Mutations in a minibinder directed at a ComFB family protein

The target was a late competence development ComFB family protein from Cyanophyceae.

Target sequence: MNRVTHLDTHHHYGNVTEVLAIEEVERQLKDVSVDLSQTINKTDAVAYALNRLPSMYATTEEGYEWQKQQAKKRLSPLITQAAKWGINAAQRNKKRFATPLFNQNQAEVTLRKLRVLLGREDLNWENLVSAIEEYLNLALSTKID

Starting minibinder: SKEVDKELFELMKEQREIFNQQLEEMKKNAKDEDEIEAVKYLQRQIDRLDKLYYDFKKRLEKQ

Computed backbone of the complex, before any changes:
């Protein structure tokens, strides 16, 4: 693992209920018809479930494993219910364009810096490239700093 | 100013990395038509940003 150096370290927080929700959604998808399970976005179902579950963050492998065991003991019925809700919600919202998230914390920091630099408080994932294009075209045409 | 240009150039570089990481994750998970279309959309945004980045890099090198 050499992608991250000490100076570039991204502090990683692990939410132990995430893996449990993923496993439970996958388990429940096996019980629906093959046609239906192929149309359900698993990531949407898991995200919906995670929003209905308590967060249980850990920053070490030892803390993560302990919290995971606690979650299995105490939250299994809630995880089962949340997964059911997530699958149902994903069935209802199948035909919509949405911007996927990855490395939300890094993406948010970069976006905030771009908002300040470009002077655009409304900057988001969908208008980001167009906003940069507009800025560069104006800066070069008028030599605006 | 040159400082603003350098900052924008570095932020564009960072954003390209973020988009490419997102694209890789989406490709692993895309199944239905909406998800596949989202992959294509992100790929188009990456292509546009790459063009802007390359053009901006050339302009900075002439300064």
């Amino acid at each position: 693992m050499n992608r991250v150096t000490h100076l570039d370290t991204h502090h990683h927080y692990g939410n132990v209920t995430e893996v449990l929700a993923i496993e439970e959604v996958e388990r429940q998808l096996k019980d629906v018809s093959v046609d239906l399970s192929q149309t359900i976005n698993k990531t949407d179902a898991v995200a919906y479930a995670l929003n209905r579950l308590p967060s249980m963050y850990a920053t070490t492998e030892e803390g993560y494993e302990w919290q995971k065991q606690q979650a299995k003991k105490r939250l299994s019925p809630l995880i089962t219910q949340a997964a059911k809700w997530g699958i149902n919600a994903a069935q209802r919202n199948k035909k919509r364009f949405a911007t996927p998230l990855f490395n939300q914390n890094q993406a948010e920091v970069t976006l905030r810096k771009l908002r300040v630099l470009l002077g655009r408080e409304d900057l988001n994932w969908e208008n980001l490239v167009s906003a940069i294009e507009e800025y560069l075209n104006l800066a070069l045409s008028t030599k605006i700093d | 100013s040159k400082e603003v240009d350098k900052e924008l150039f570095e932020l564009m570089k960072e954003q390209r990395e973020i988009f490419n990481q997102q694209l890789e994750e989406m490709k692993k998970n895309a199944k239905d038509e909406d998800e596949i279309e989202a992959v294509k959309y992100l790929q188009r945004q990456i292509d546009r940003l790459d063009k802007l980045y390359y053009d901006f890099k050339k302009r900075l090198e002439k300064q």

All structures and changes in binding were predicted by computation, and none was measured in the laboratory.

1. With I18Y and E25M in place, the binder was predicted to roughly match the starting design, which remained the running best. On binder helix 1, Tyr18 kept isoleucine's contacts with target Ala107 and Thr110 and added Gln106, while Met25 only grazed target Phe102. Binder Tyr41 left target Trp125, possibly offsetting these gains.

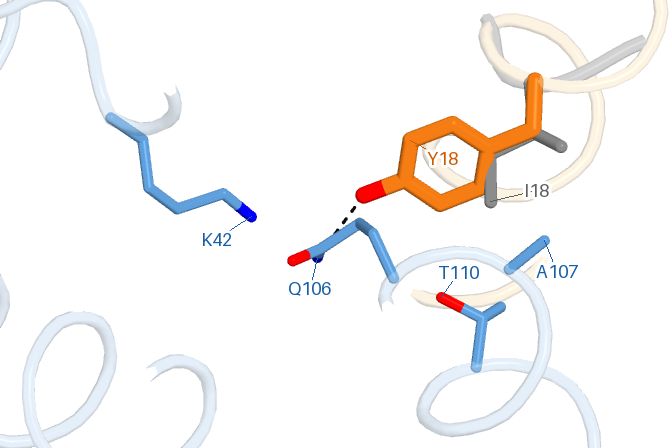
I18Y near target Gln106, Ala107 and Thr110, with the old side chain gray, the new orange and target residues blue. Each close-up shows one of several predicted models, with close polar atoms joined by dashes; the text counts only contacts that most of the models share.

2. V4I and E7A seemed to diminish predicted affinity sharply. Both original helix 1 residues had rested against target Leu117, and alanine may have been too short to cover it. The candidate could not be placed reliably, so its contacts were unknown.

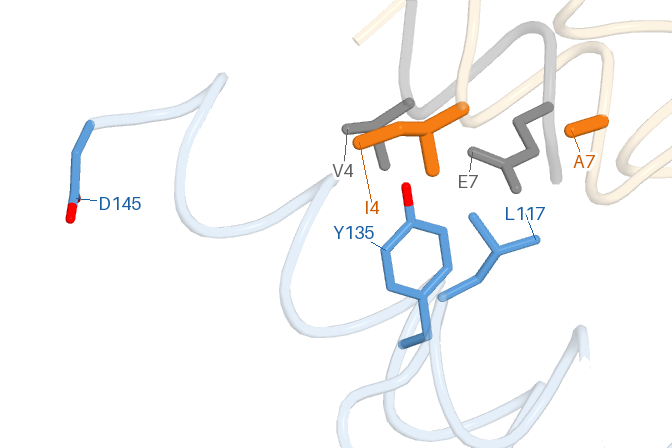
V4I and E7A with target Leu117 and Tyr135.

3. L11P and Q21G in the binder greatly weakened modelled binding, leaving no dependable complex. Leu11 had lain against target Lys113 and Leu114, whereas Gln21 had only brushed target Phe102 and Asn103. Proline and glycine both disfavor helices and probably destabilized helix 1.

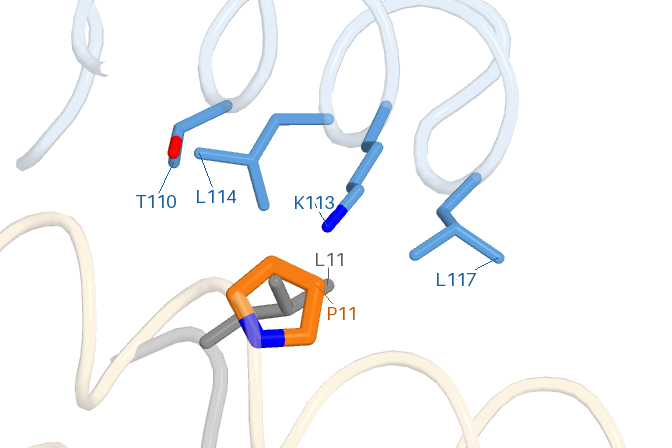
L11P with target Thr110, Lys113, Leu114 and Leu117.

4. For V4R with D34Y, the computed verdict was about neutral, and neither was retained. Arg4 only skimmed target Leu117 and Tyr135, where valine had packed against the former, and binder Met12 lost target Leu136. Position 34, on helix 2, made no lasting contact in either form. Close packing at position 4 thus seemed dispensable.

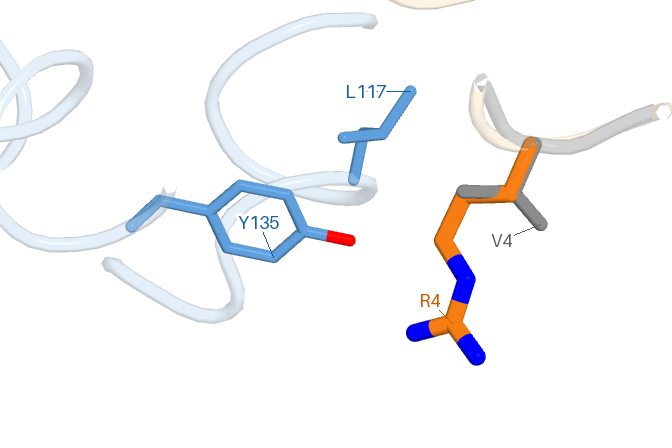
V4R with target Leu117 and Tyr135.

5. When L11F and L52A were made, binding was expected to be much poorer, and no trustworthy pose emerged. Phenylalanine may have crowded the leucine's site beside target Lys113 and Leu114. On helix 2, alanine removed most of a side chain that had covered target Glu133 and Leu136. Either mutation could have been responsible.

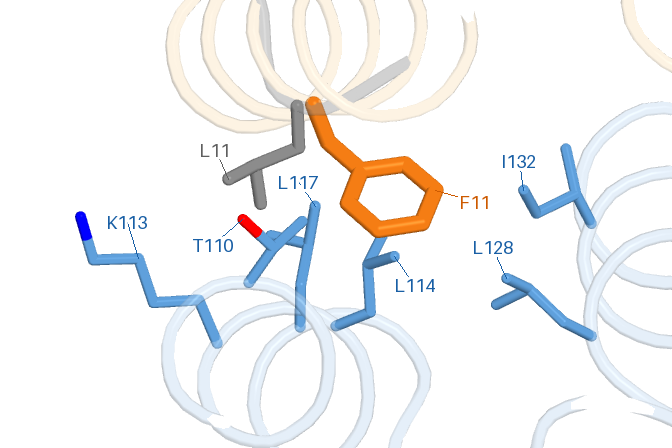
L11F among target Lys113, Leu114, Leu117, Leu128 and Ile132.

6. Carrying M12V and E35S, the binder was predicted to fall far short of the running best, and its placement was uncertain. Met12 had reached from helix 1 to target Ile132 and Leu136, while Glu35 on helix 2 had no stable partner. The shorter, branched valine was therefore the likelier cause.

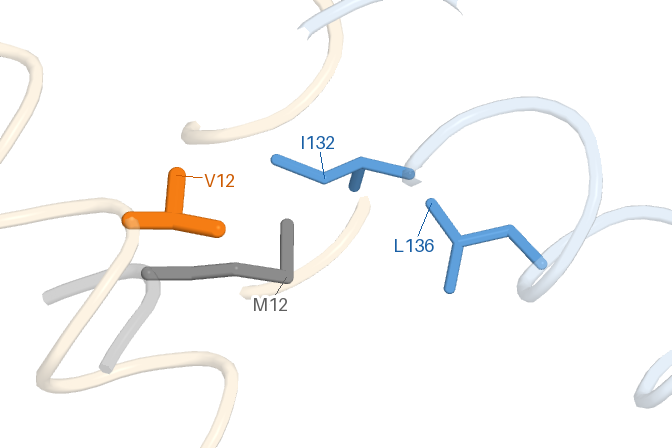
M12V with target Ile132 and Leu136.

7. L49F and L52R, both on helix 2, appeared to lower computed affinity severely. Phe49 kept target Val129 and added Ile132. Arg52 formed a salt bridge with target Glu133 but gave up Leu136, which binder Leu8 also lost. The new contacts apparently could not compensate for the disturbed hydrophobic packing.

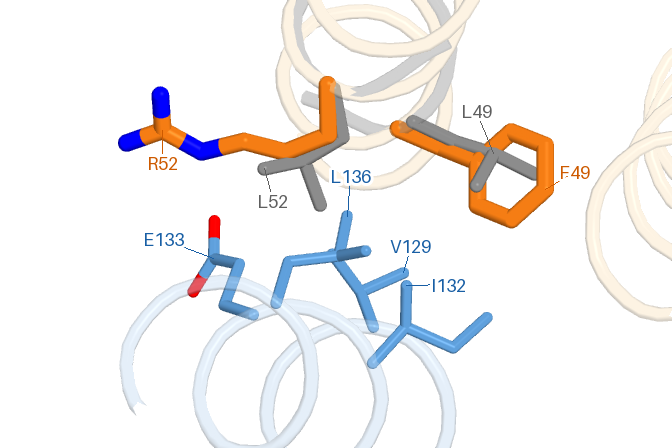
L49F and L52R with target Val129, Ile132, Glu133 and Leu136.

8. E14V and E25I in helix 1 strengthened predicted binding, and this candidate became the running best. Val14 exchanged glutamate's hydrogen bond to target Thr110 for packing against Gln106. Position 25, previously unengaged, now met target Phe102, and binder Ile18 gained target Phe102 and Gln106. This nonpolar cover plausibly outweighed lost contacts with target Leu136 and Trp125, although neither mutation was tested alone.

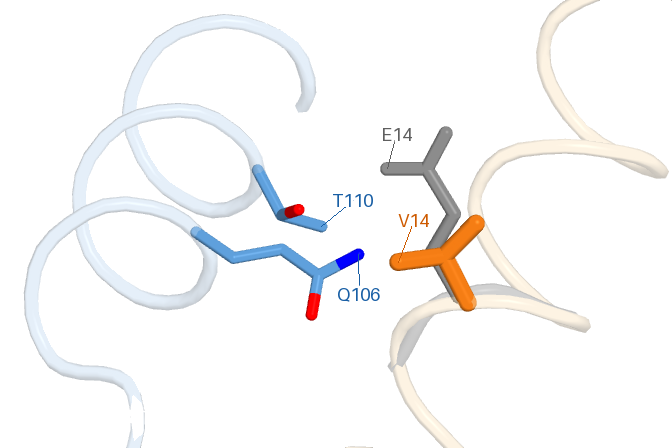
E14V with target Gln106 and Thr110.

9. The pair R48E and F56Y was computed to destabilize binding. On helix 2, Arg48 had made a hydrogen bond to target Ser130 and a salt bridge to Glu133. Glutamate preserved only the packing against target Val129 and brought a negative charge near Glu133. Because Tyr56 kept phenylalanine's contact with target Leu136, the charge reversal offered the readier explanation.

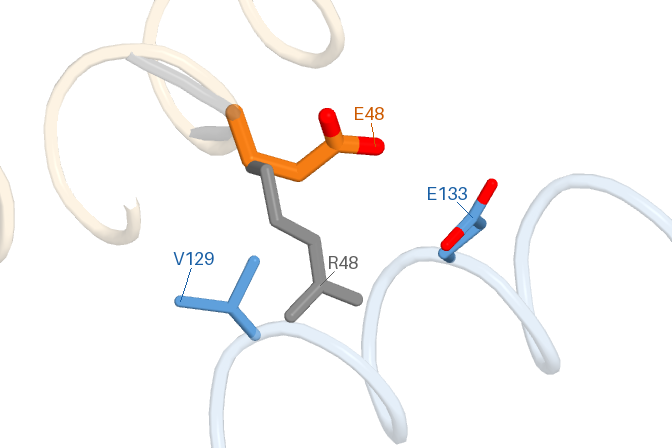
R48E with target Val129 and Glu133.

10. Once F19Y and R59M were introduced, predicted binding was far poorer, with no reliable arrangement of the chains. Binder Phe19 had contacted target Val129, and binder Arg59 target Leu140. Burying a new hydroxyl beside the valine might have been costly, but that remained conjecture.

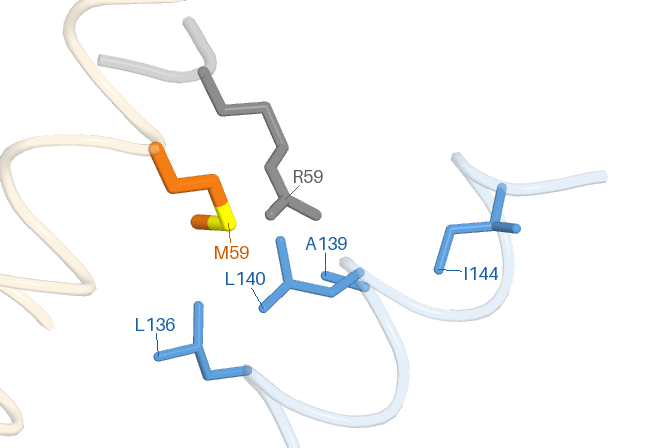
R59M with target Leu136, Ala139, Leu140 and Ile144.

11. With I18N and F56K, the modelled binder underperformed the running best. Ile18 had spanned target Phe102, Gln106, Ala107 and Thr110, but asparagine retained only Ala107. Lys56 still lay against target Leu136, though it set a charge beside a nonpolar residue. Reduced hydrophobic burial probably outweighed a new hydrogen bond from binder Tyr41 to the backbone of target Glu126.

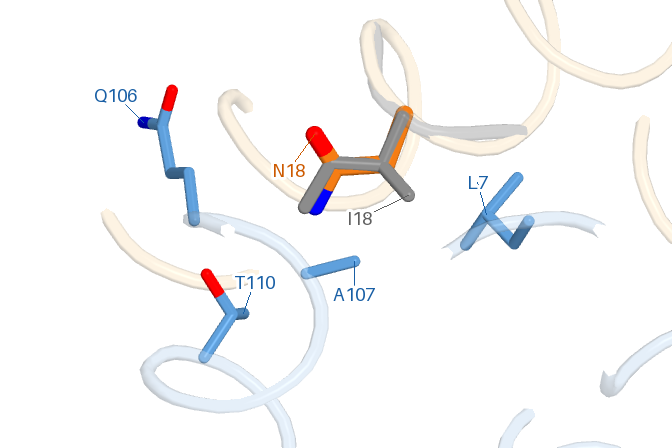
I18N with target Gln106, Ala107 and Thr110.

12. Q22N and F56W seemed to reduce predicted affinity greatly. Gln22 on helix 1 had packed against target Phe102, whereas the shorter asparagine scarcely reached it or nearby Pro100. Binder Ile18 also lost Phe102. Trp56 maintained contact with target Leu136, suggesting that the damage lay at the Phe102 loop, though tryptophan's bulk could have contributed.

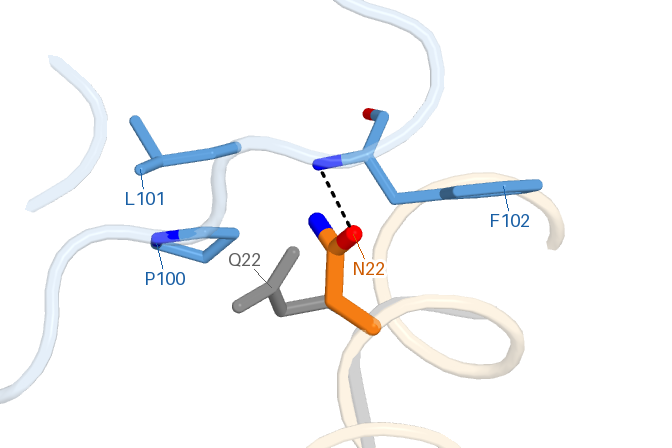
Q22N with target Pro100, Leu101 and Phe102.

13. K31G and D50N in the binder left computed binding essentially unchanged and were not carried forward. Neither position, in the connecting loop and helix 2 respectively, engaged the target consistently before or after mutation, which fitted the outcome.

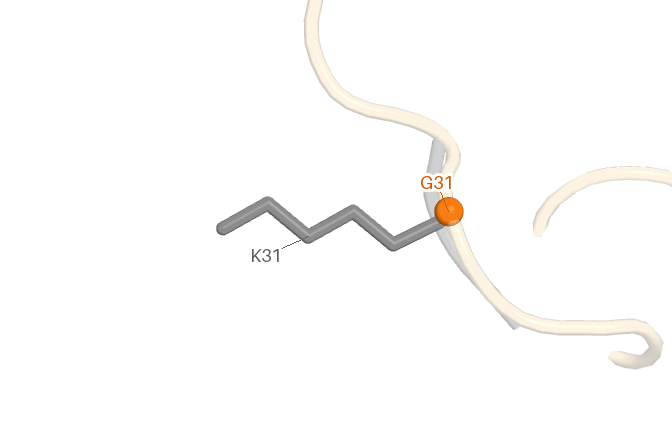
K31G, with no target residue near enough to be drawn.

14. For I18L with Q21Y, the prediction was strongly destabilizing for binding. Leu18 retained only target Phe102, while Tyr21 replaced glutamine's glancing contacts with packing against target Ala98, Thr99 and Pro100. The binder shifted and made new contacts near its N terminus, but its Glu7 and Leu8 lost target Leu117, and its Leu11 lost target Lys113. The pair seemed to pull helix 1 out of alignment.

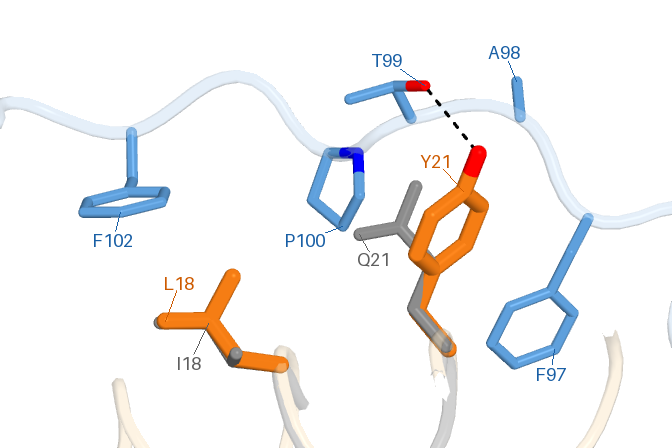
I18L and Q21Y with target Ala98, Thr99, Pro100 and Phe102.

15. When I18K and Q22L were combined, expected binding was much weaker. Lys18 held only target Gln106, and Leu22 made slight contact with target Phe102, where glutamine had packed. Binder Gln15 gained target Trp125, but this presumably did not repay replacing a well-seated isoleucine with a charged residue and loosening the adjacent contact.

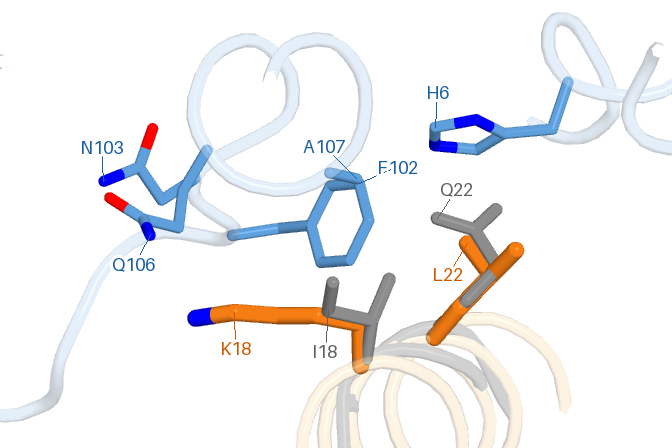
I18K and Q22L with target Phe102, Asn103, Gln106 and Ala107.

16. With L8A and L11E in place, the binder was predicted to trail the running best by a wide margin and could not be positioned with confidence. Leu8 had contacted target Leu117 and Tyr135, and Leu11 target Lys113 and Leu114. Truncating one leucine and replacing the other with an acid probably dismantled this hydrophobic patch.

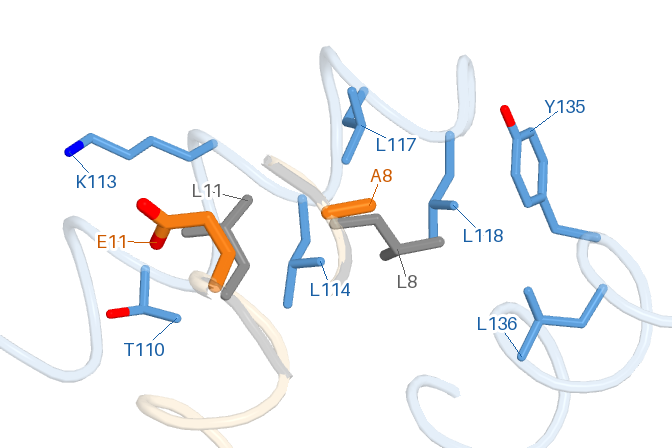
L8A and L11E with target Lys113, Leu114, Leu117 and Tyr135.

17. L49A and R59K appeared to cut modelled affinity steeply. Ala49 hardly reached target Val129, which leucine had covered, whereas Lys59 preserved arginine's contact with target Leu140. Binder Val14 gained target Thr110, and binder Ile18 lost target Gln106. A cavity at position 49 was the simplest interpretation, though unproven.

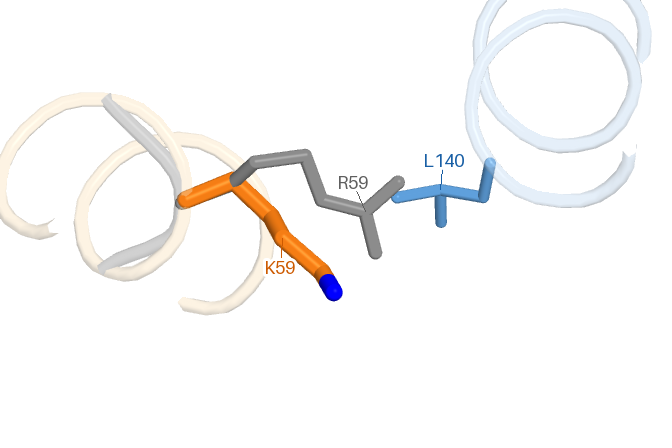
R59K with target Leu140.

18. L11Y and Q22V in helix 1 markedly weakened predicted binding. Tyr11 kept target Lys113 and Leu114 and added Leu117, but the pose moved and binder Val4 and Leu8 lost that same leucine. Binder positions 18 and 22 both lost target Phe102. The larger ring may have displaced the helix, while valine may have lacked glutamine's reach.

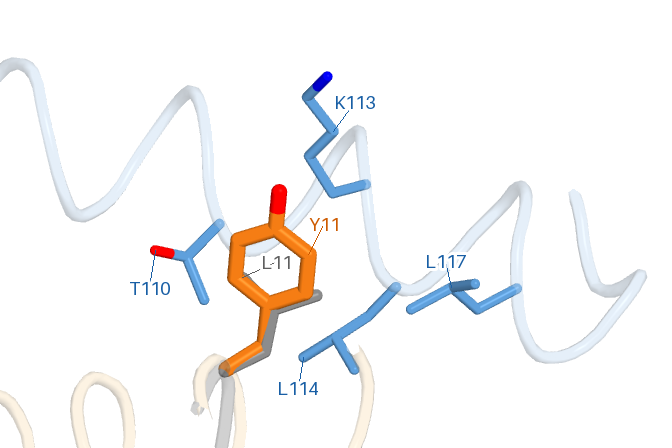
L11Y with target Thr110, Lys113, Leu114 and Leu117.

19. For K2R with Y41W, the computed verdict was stabilizing for binding, and the candidate became the running best. On helix 2, Trp41 packed against target Glu126, which tyrosine had only grazed, while position 2 remained without a steady partner. The larger ring was thus the likelier contributor, though it was not tested alone. The gain came despite binder Leu52 losing target Leu136 and binder Arg59 approaching the similarly charged target Lys143.

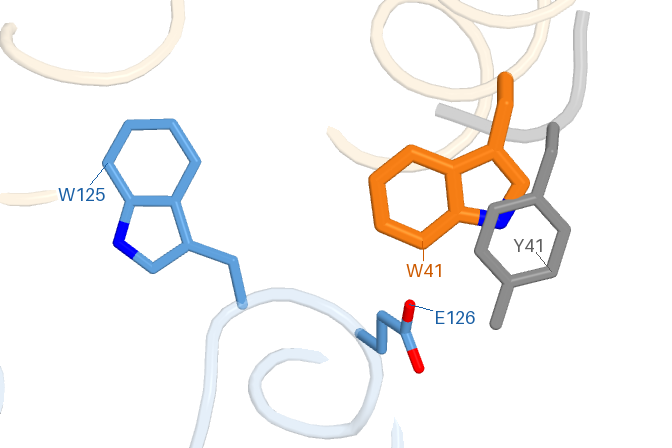
Y41W with target Trp125 and Glu126.

The best design overall carried K2R, E14V, E25I and Y41W. It was predicted to bind better than the starting design, and its interface was modelled with confidence.

Final sequence: SREVDKELFELMKVQREIFNQQLEIMKKNAKDEDEIEAVKWLQRQIDRLDKLYYDFKKRLEKQ

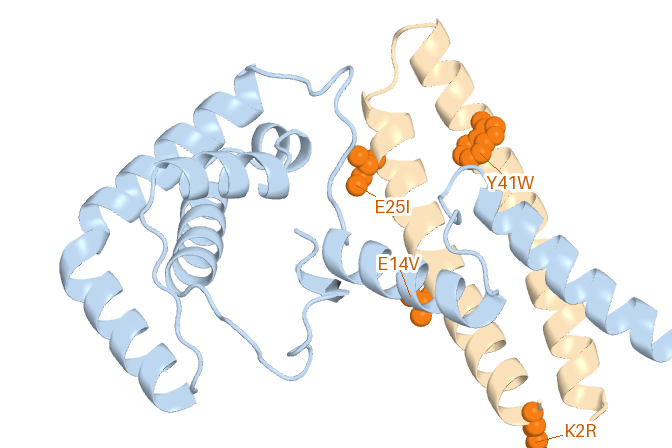
The final complex, with the target pale blue, the binder pale orange and the side chains that differ from the start as orange spheres.

Since mutations came in pairs, preferences at single positions were inferences. On binder helix 1, the predictions favored Leu8, Leu11 and Met12 against the hydrophobic surface formed by target Leu114, Leu117, Ile132, Tyr135 and Leu136. They also favored branched nonpolar residues at binder positions 14, 18 and 25, facing target Phe102, Gln106, Ala107 and Thr110, although tyrosine at 18 was tolerated in the starting background. Binder Phe19 and Gln22, which finally lay against target Trp125, seemed best retained.

On helix 2, the predictions favored a large aromatic at 41 beside target Glu126, and arginine at 48 for target Ser130 and Glu133. Leucines at 49 and 52 and phenylalanine at 56 covered target Val129, Glu133 and Leu136. The predictions argued against proline, aromatics or an acid at binder position 11, asparagine, lysine or even leucine at 18, shortened side chains in the hydrophobic patches, and negative charge near target Glu133. New contacts that displaced helix 1 were likewise disfavored.